# Side-chain substitutions in a minibinder for ribosomal protein bL21

The target is large ribosomal subunit protein bL21.

Target sequence: MSYAIVQISGKQYKVSEGDKITVARLEAEEGETVKITDVLLASNGTDVKIGEPLVAGAEVSIRITEHNRAPKIRVAKFKSKSKYRKVNGHKQLQTLVEVIKIKA

Starting binder: SEEEEEIEEFAELLVRKYPKEPDRVLRILENYFERSEGDEEQQELYREILEAFRRQADRRARRRREEE

This is the structural model for those sequences.
């Protein structure tokens, strides 16, 4: 089974072919296929590669499903701050993608 | 789970490919995740990968001693 860790906007994501995952916002349009070349490590079940820092020649193809906002983070930041109740979940723009193919 | 199995399989292959460099591989993995701004899920992924690699490296080292 194919497996990779990719870096997108400074964050790392574990992906396998067929996964649907949420990643940092990508600029591509919904329905578009994007190839991610920032692959930190990859495996195809019989061989494994680890990058220094990137795995040369590796790519992960993803399809953009939708763009959305991160779920609100319900940080229990305070024990007693009622006036501080502006729960400031950090809203991060996110993109839901489907992992089509991992080439390593 | 399937995810744990994938991570363990990856770690096993990685140890097999770099049998004499376990500390170097650990350093590379740590560098990937030390720079991460990741949330708890990403931190757990990092930890799971490191632990799996360490387990597989220990198993290989033990086997080598037994073969001697």

Nothing here has been assayed: all structures and effects on binding are a model's predictions.

## 1. Positions 37 and 45

The first design combines E to T at position 37, in a binder loop, with L to V at position 45, in helix 3. The pair is predicted to be neutral. E37 only grazes target G10, whereas T37 hydrogen-bonds to its backbone. V45 rests against target K14 as the leucine does, and binder L13 loses contact with target G45. Small gains and losses may cancel, and the starting design remains the incumbent, the best so far.

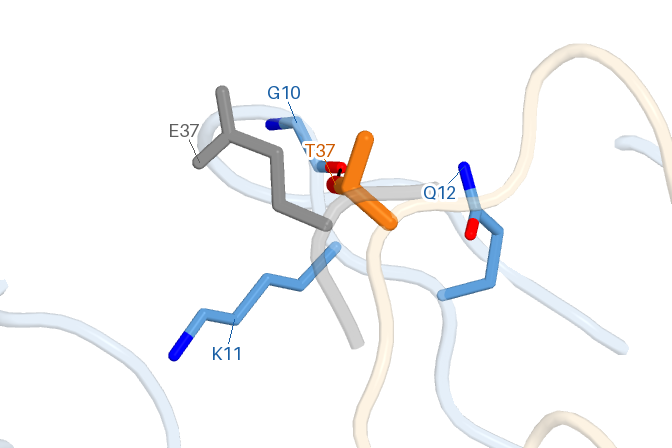
E to T at position 37 near target G10, K11 and Q12, with the old side chain gray, the new one orange and target residues blue. Throughout, dashed lines are the polar contacts of just the one model drawn; the text goes by what most predictions agree on, which may be fewer bonds.

## 2. Position 18

Changing Y to R at position 18, in the loop after helix 1, is predicted to be damaging. The incumbent's tyrosine lies against target I50, and a flexible, charged arginine is plausibly a poor cover for that nonpolar side chain. This is only an inference, since the model cannot place the variant reliably on the target. Y18 stays.

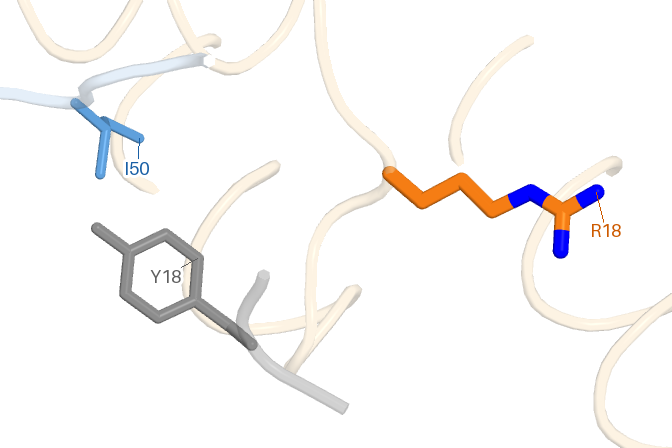
Y to R at position 18 beside target I50, with the variant laid onto the incumbent's pose.

## 3. Position 17

With K to I at position 17, in helix 1, the modelled interaction gets weaker. K17 forms a salt bridge with target D47, hydrogen-bonds to the backbone of target V48 and also leans on that valine. The variant has no trustworthy bound structure, but isoleucine lacks the amino group needed for those polar contacts, which probably explains the loss. Lysine is retained.

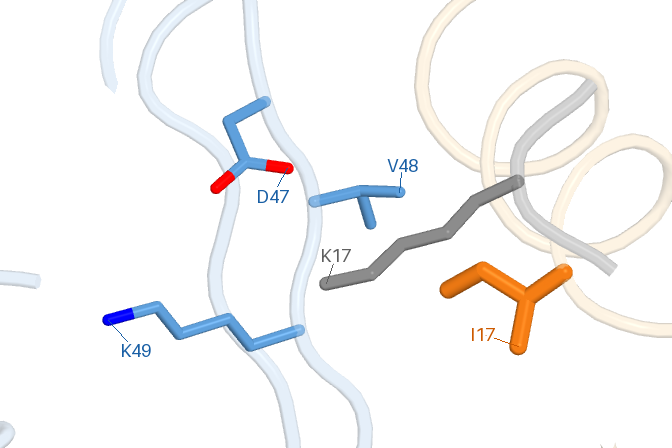
K to I at position 17, overlaid on the incumbent's pose, with target D47, V48 and K49.

## 4. Position 14

The substitution L to I at position 14, in helix 1, is disfavored by the calculation. L14 sits against target V48 and I50, and with isoleucine the binding mode becomes uncertain. The two residues are isomers, so shape is the likely issue: moving the branch closer to the backbone may spoil the fit or the helix. The incumbent stands.

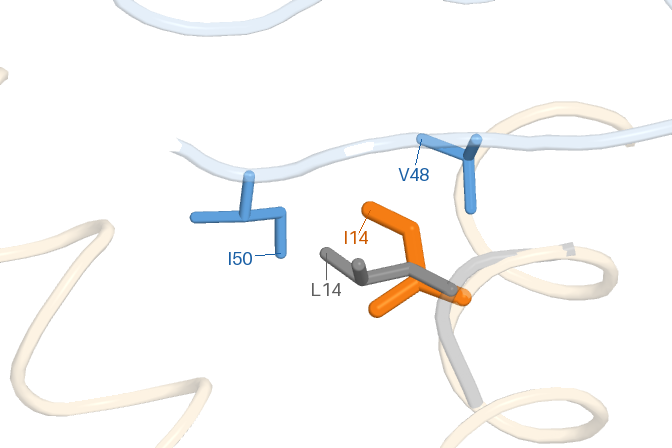
L to I at position 14, with target V48 and I50.

## 5. Positions 24 and 29

Helix 2 receives R to A at position 24 and L to I at position 29. This design is expected to be a weaker binder and is dropped. In the incumbent, R24 forms a salt bridge with target E52, while L29 touches target L41 and I50. No dependable complex emerges for the variant. The missing charge, the altered branching or both could be responsible.

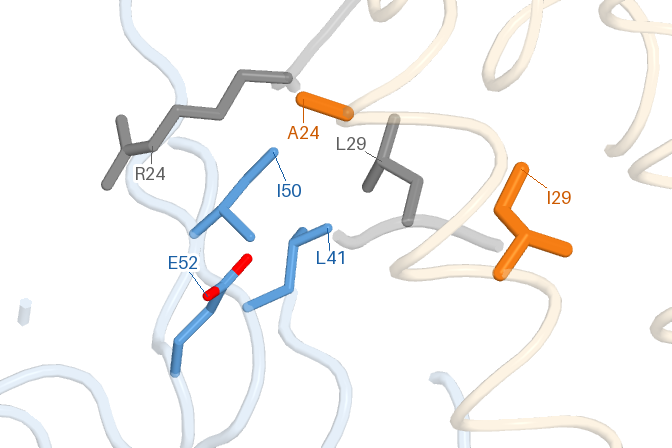
R to A at position 24 and L to I at position 29, with target L41, I50 and E52.

## 6. Position 36

In helix 2, S to I at position 36 is predicted to be tolerated, without any gain. Serine's hydrogen bond to target Q12 gives way to packing against target I5 and Q12. Elsewhere, binder E3 and E6 lose their contacts with target K14, including a salt bridge, and binder I28 leaves target E52. The new packing may merely offset these losses, and the substitution is not kept.

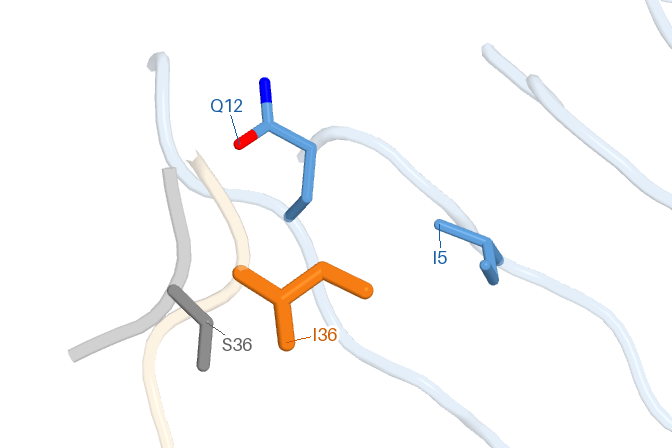
S to I at position 36 near target I5 and Q12, with the old binder laid onto the new pose.

## 7. Position 10

F to Q at position 10, in helix 1, is predicted to be deleterious. The phenyl ring covers a patch formed by target Y3, L41, S43 and V48, whereas the glutamine variant finds no convincing placement. A smaller, polar amide presumably cannot replace a broad hydrophobic face on this largely nonpolar surface. F10 remains.

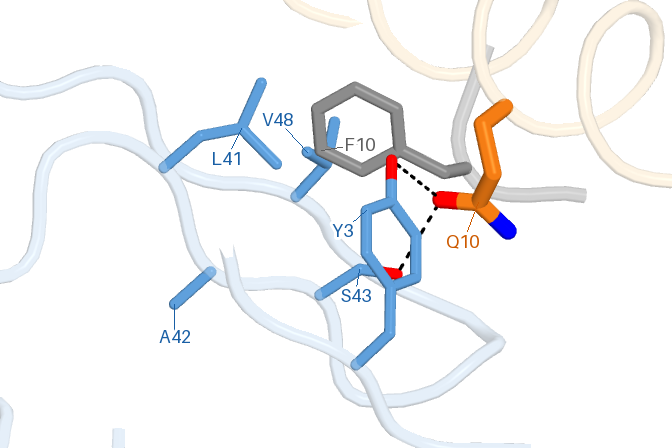
F to Q at position 10, with target Y3, L41, A42, S43 and V48.

## 8. Position 32

After Y to Q at position 32, in helix 2, the modelled interaction gets stronger, and this design becomes the incumbent. Glutamine preserves tyrosine's hydrogen bonds to the target backbone at L40, G51 and P53, and still touches L40, though no longer I50.

The surroundings also adjust. Binder R35 gains a hydrogen bond to target Q7, and binder Q42 and Y46 gain hydrogen bonds to target Q12 as S36 loses its own. Binder E3 and L29 part from target K14 and I50, respectively. One reading is that a slimmer side chain satisfies the same backbone groups while letting its neighbors settle more favorably.

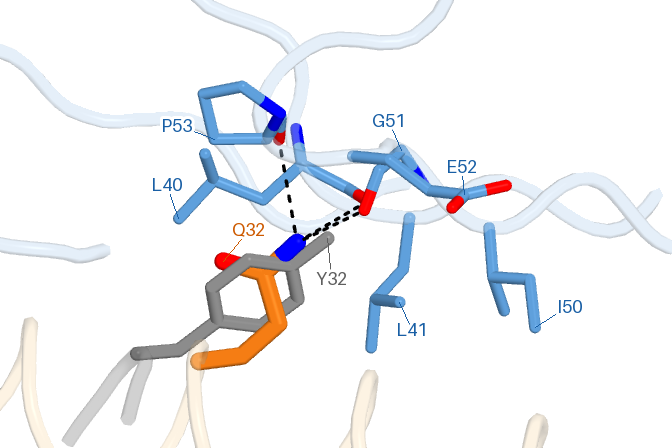
Y to Q at position 32, with target L40, L41 and I50 through P53.

## 9. Position 13

On the new incumbent, L to I at position 13, in helix 1, leaves the modelled interaction about as strong as before. Leucine touches target G45, T46 and V48; isoleucine shifts to T46, D47 and V48, and binder F10 picks up target I50. This site seems less sensitive to branching than position 14. With nothing gained, L13 stays.

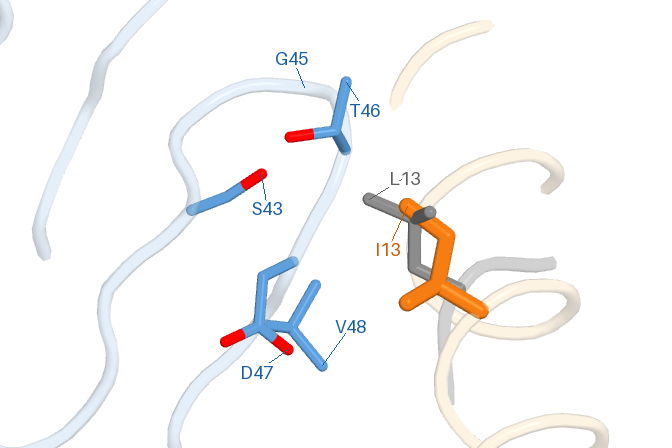
L to I at position 13, with target S43 and G45 through V48.

## 10. Position 6

The calculation disfavors E to L at position 6, in helix 1. Glutamate forms a salt bridge with target K14, while leucine finds no stable partner on the target. Binder Q32 also stops packing against target L40, and the hydrogen bonds from binder R35 to target Q7 and binder Q42 to target Q12 disappear. Losing the charge pair is the simplest explanation, and E6 is kept.

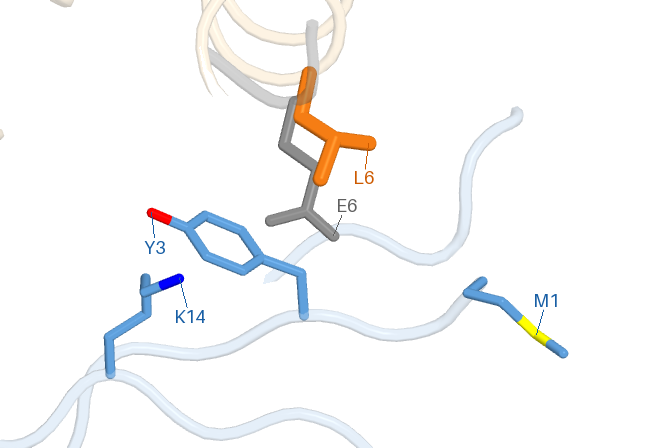
E to L at position 6, with target M1, Y3 and K14.

## 11. Position 42

Q to V at position 42, in helix 3, is predicted to be highly advantageous. Glutamine touches and hydrogen-bonds to target Q12. Valine gives up that bond but nestles against target I5, Q12 and Y13, and the backbone of binder R35 now hydrogen-bonds to Q12. Target Y3 trades binder F10 for E6, and F10 reaches target I50. Binder L13 and Q32 lose packing with target G45 and L40, respectively.

A compact nonpolar group probably fits these target strands better than an amide, which must shed water to make its hydrogen bond. This design, carrying Q32 and V42, is the new incumbent.

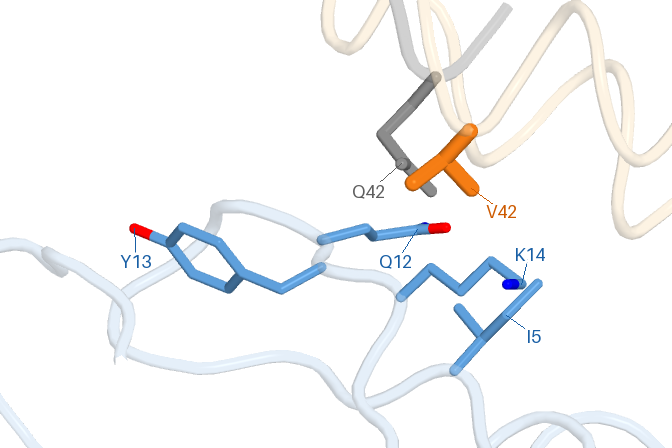
Q to V at position 42, with target I5, Q12, Y13 and K14.

## 12. Position 10

The design with F to M at position 10 is expected to be a weaker binder. Methionine keeps the contacts with target L41, S43 and V48 but exchanges I50 for Y3, and binder Y46 loses target L41. Taken with the glutamine result, this suggests that the patch prefers a broad, rigid ring and that hydrophobicity alone is not enough. Phenylalanine is retained.

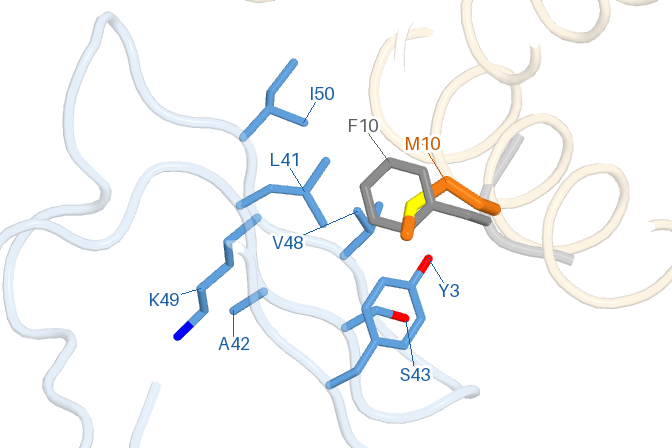
F to M at position 10, with target residues including Y3, L41, S43, V48 and I50.

## 13. Position 39

In the loop between helices 2 and 3, D to F at position 39 is predicted to be neutral. Both residues lie against target K11 and Q12, but only aspartate hydrogen-bonds to the Q12 backbone. The ring's larger surface may compensate for the missing bond. The incumbent is unchanged.

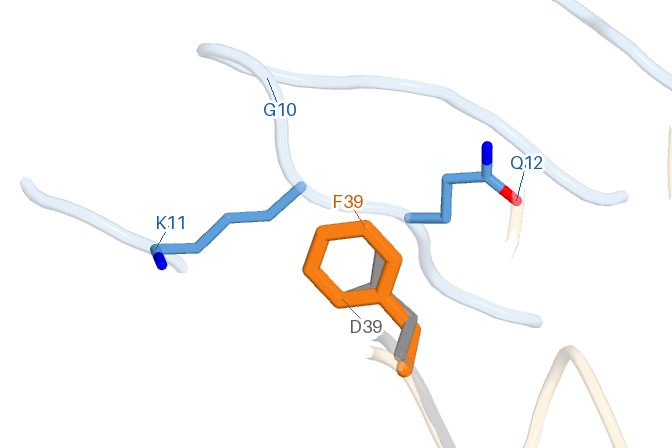
D to F at position 39, with target G10, K11 and Q12.

## 14. Position 28

The calculation neither favors nor disfavors I to L at position 28, in helix 2. Either isomer contacts target I50 and E52. Around it, target I50 gains binder L29 and Q32 as partners and loses F10 and L14, which looks like an even redistribution of packing. I28 stays.

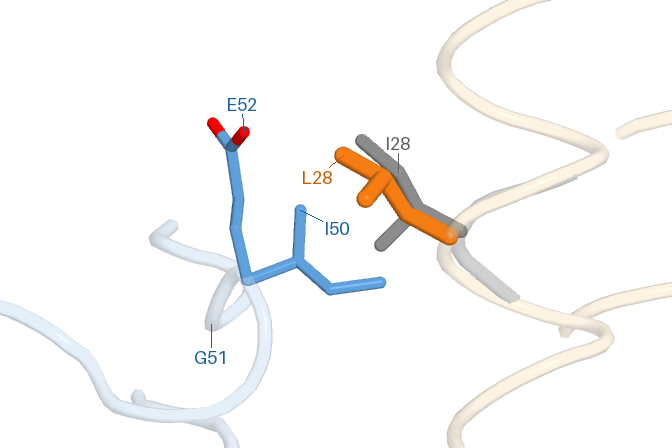
I to L at position 28, with target I50, G51 and E52.

## 15. Position 6

With E to I at position 6, the modelled interaction gets much weaker. Isoleucine keeps glutamate's contact with target Y3, and binder F10 regains that tyrosine, but the salt bridge to target K14 is gone. Both nonpolar replacements at this position thus point to the value of the charge, although the contacts do not explain why this loss is so large. The substitution is discarded.

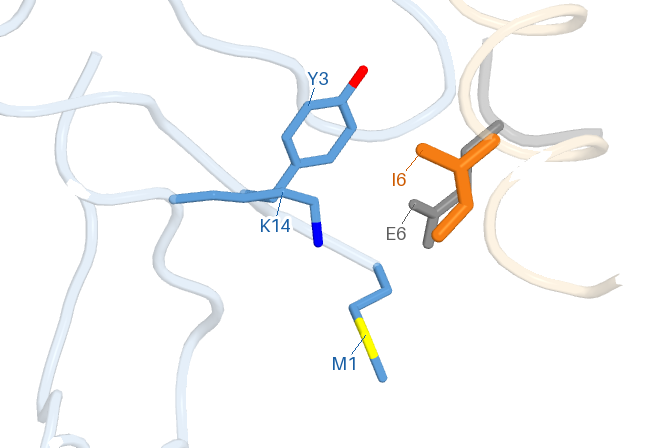
E to I at position 6, with target M1, Y3 and K14.

## 16. Positions 45 and 46

Helix 3 receives L to I at position 45 and Y to F at position 46. Together they are predicted to be beneficial, and both pass into the incumbent. I45 keeps leucine's contact with target K14 but not with I5, while F46 touches target I5 and L41 just as tyrosine does. Binder L29 regains target I50 as F10 loses it, and binder Q32 drops its hydrogen bond to the target L40 backbone. Removing a hydroxyl beside nonpolar residues may help, but the contacts offer no clear explanation, and neither substitution can be credited alone.

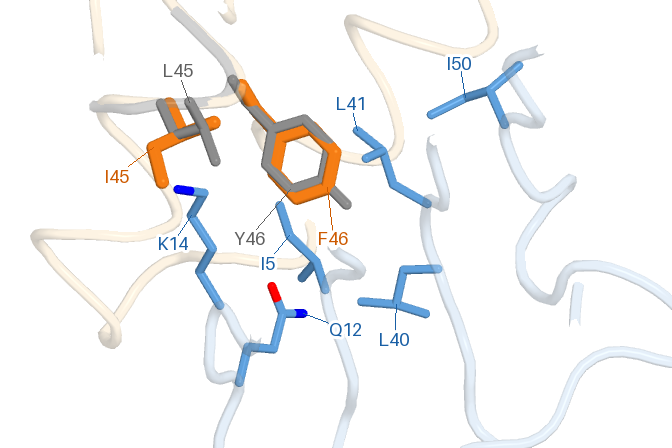
L to I at position 45 and Y to F at position 46, with target I5, Q12, K14, L40, L41 and I50.

## What the target wants from a binder

The best design overall carries Y to Q at position 32, Q to V at position 42, L to I at position 45 and Y to F at position 46. Its interface is modelled with confidence, and it is expected to be a far stronger binder than the starting design.

Final binder: SEEEEEIEEFAELLVRKYPKEPDRVLRILENQFERSEGDEEVQEIFREILEAFRRQADRRARRRREEE

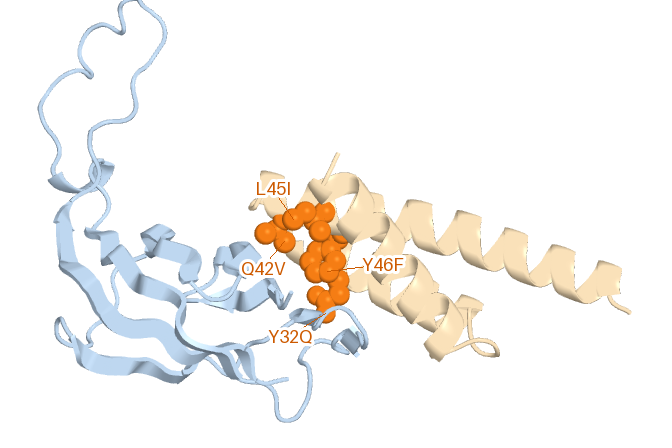
The final complex, with the target pale blue, the binder pale orange and the side chains that differ from the start as orange spheres.

The predictions favor well-fitted nonpolar side chains over target L41, V48 and I50: aromatic rings at binder positions 10 and 18, and leucine at 14. Against target I5, Q12 and Y13 they strongly favor a compact valine at position 42, with binder I45 and F46 supported as a pair nearby.

Polar residues are favored where they have specific partners. Position 6 calls for an acid facing target K14, position 17 for a lysine reaching target D47 and the V48 backbone, and position 32 for a glutamine bonding to the target backbone at G51 and P53. Binder R24 and L29 are best retained, although they are only tested together. Positions 13, 28, 36 and 39 accept the substitutions tried without predicted benefit.

The calculations argue against trading salt bridges for hydrophobic residues, putting polar or flexible side chains in place of the rings at 10 and 18, and assuming that leucine and isoleucine are interchangeable.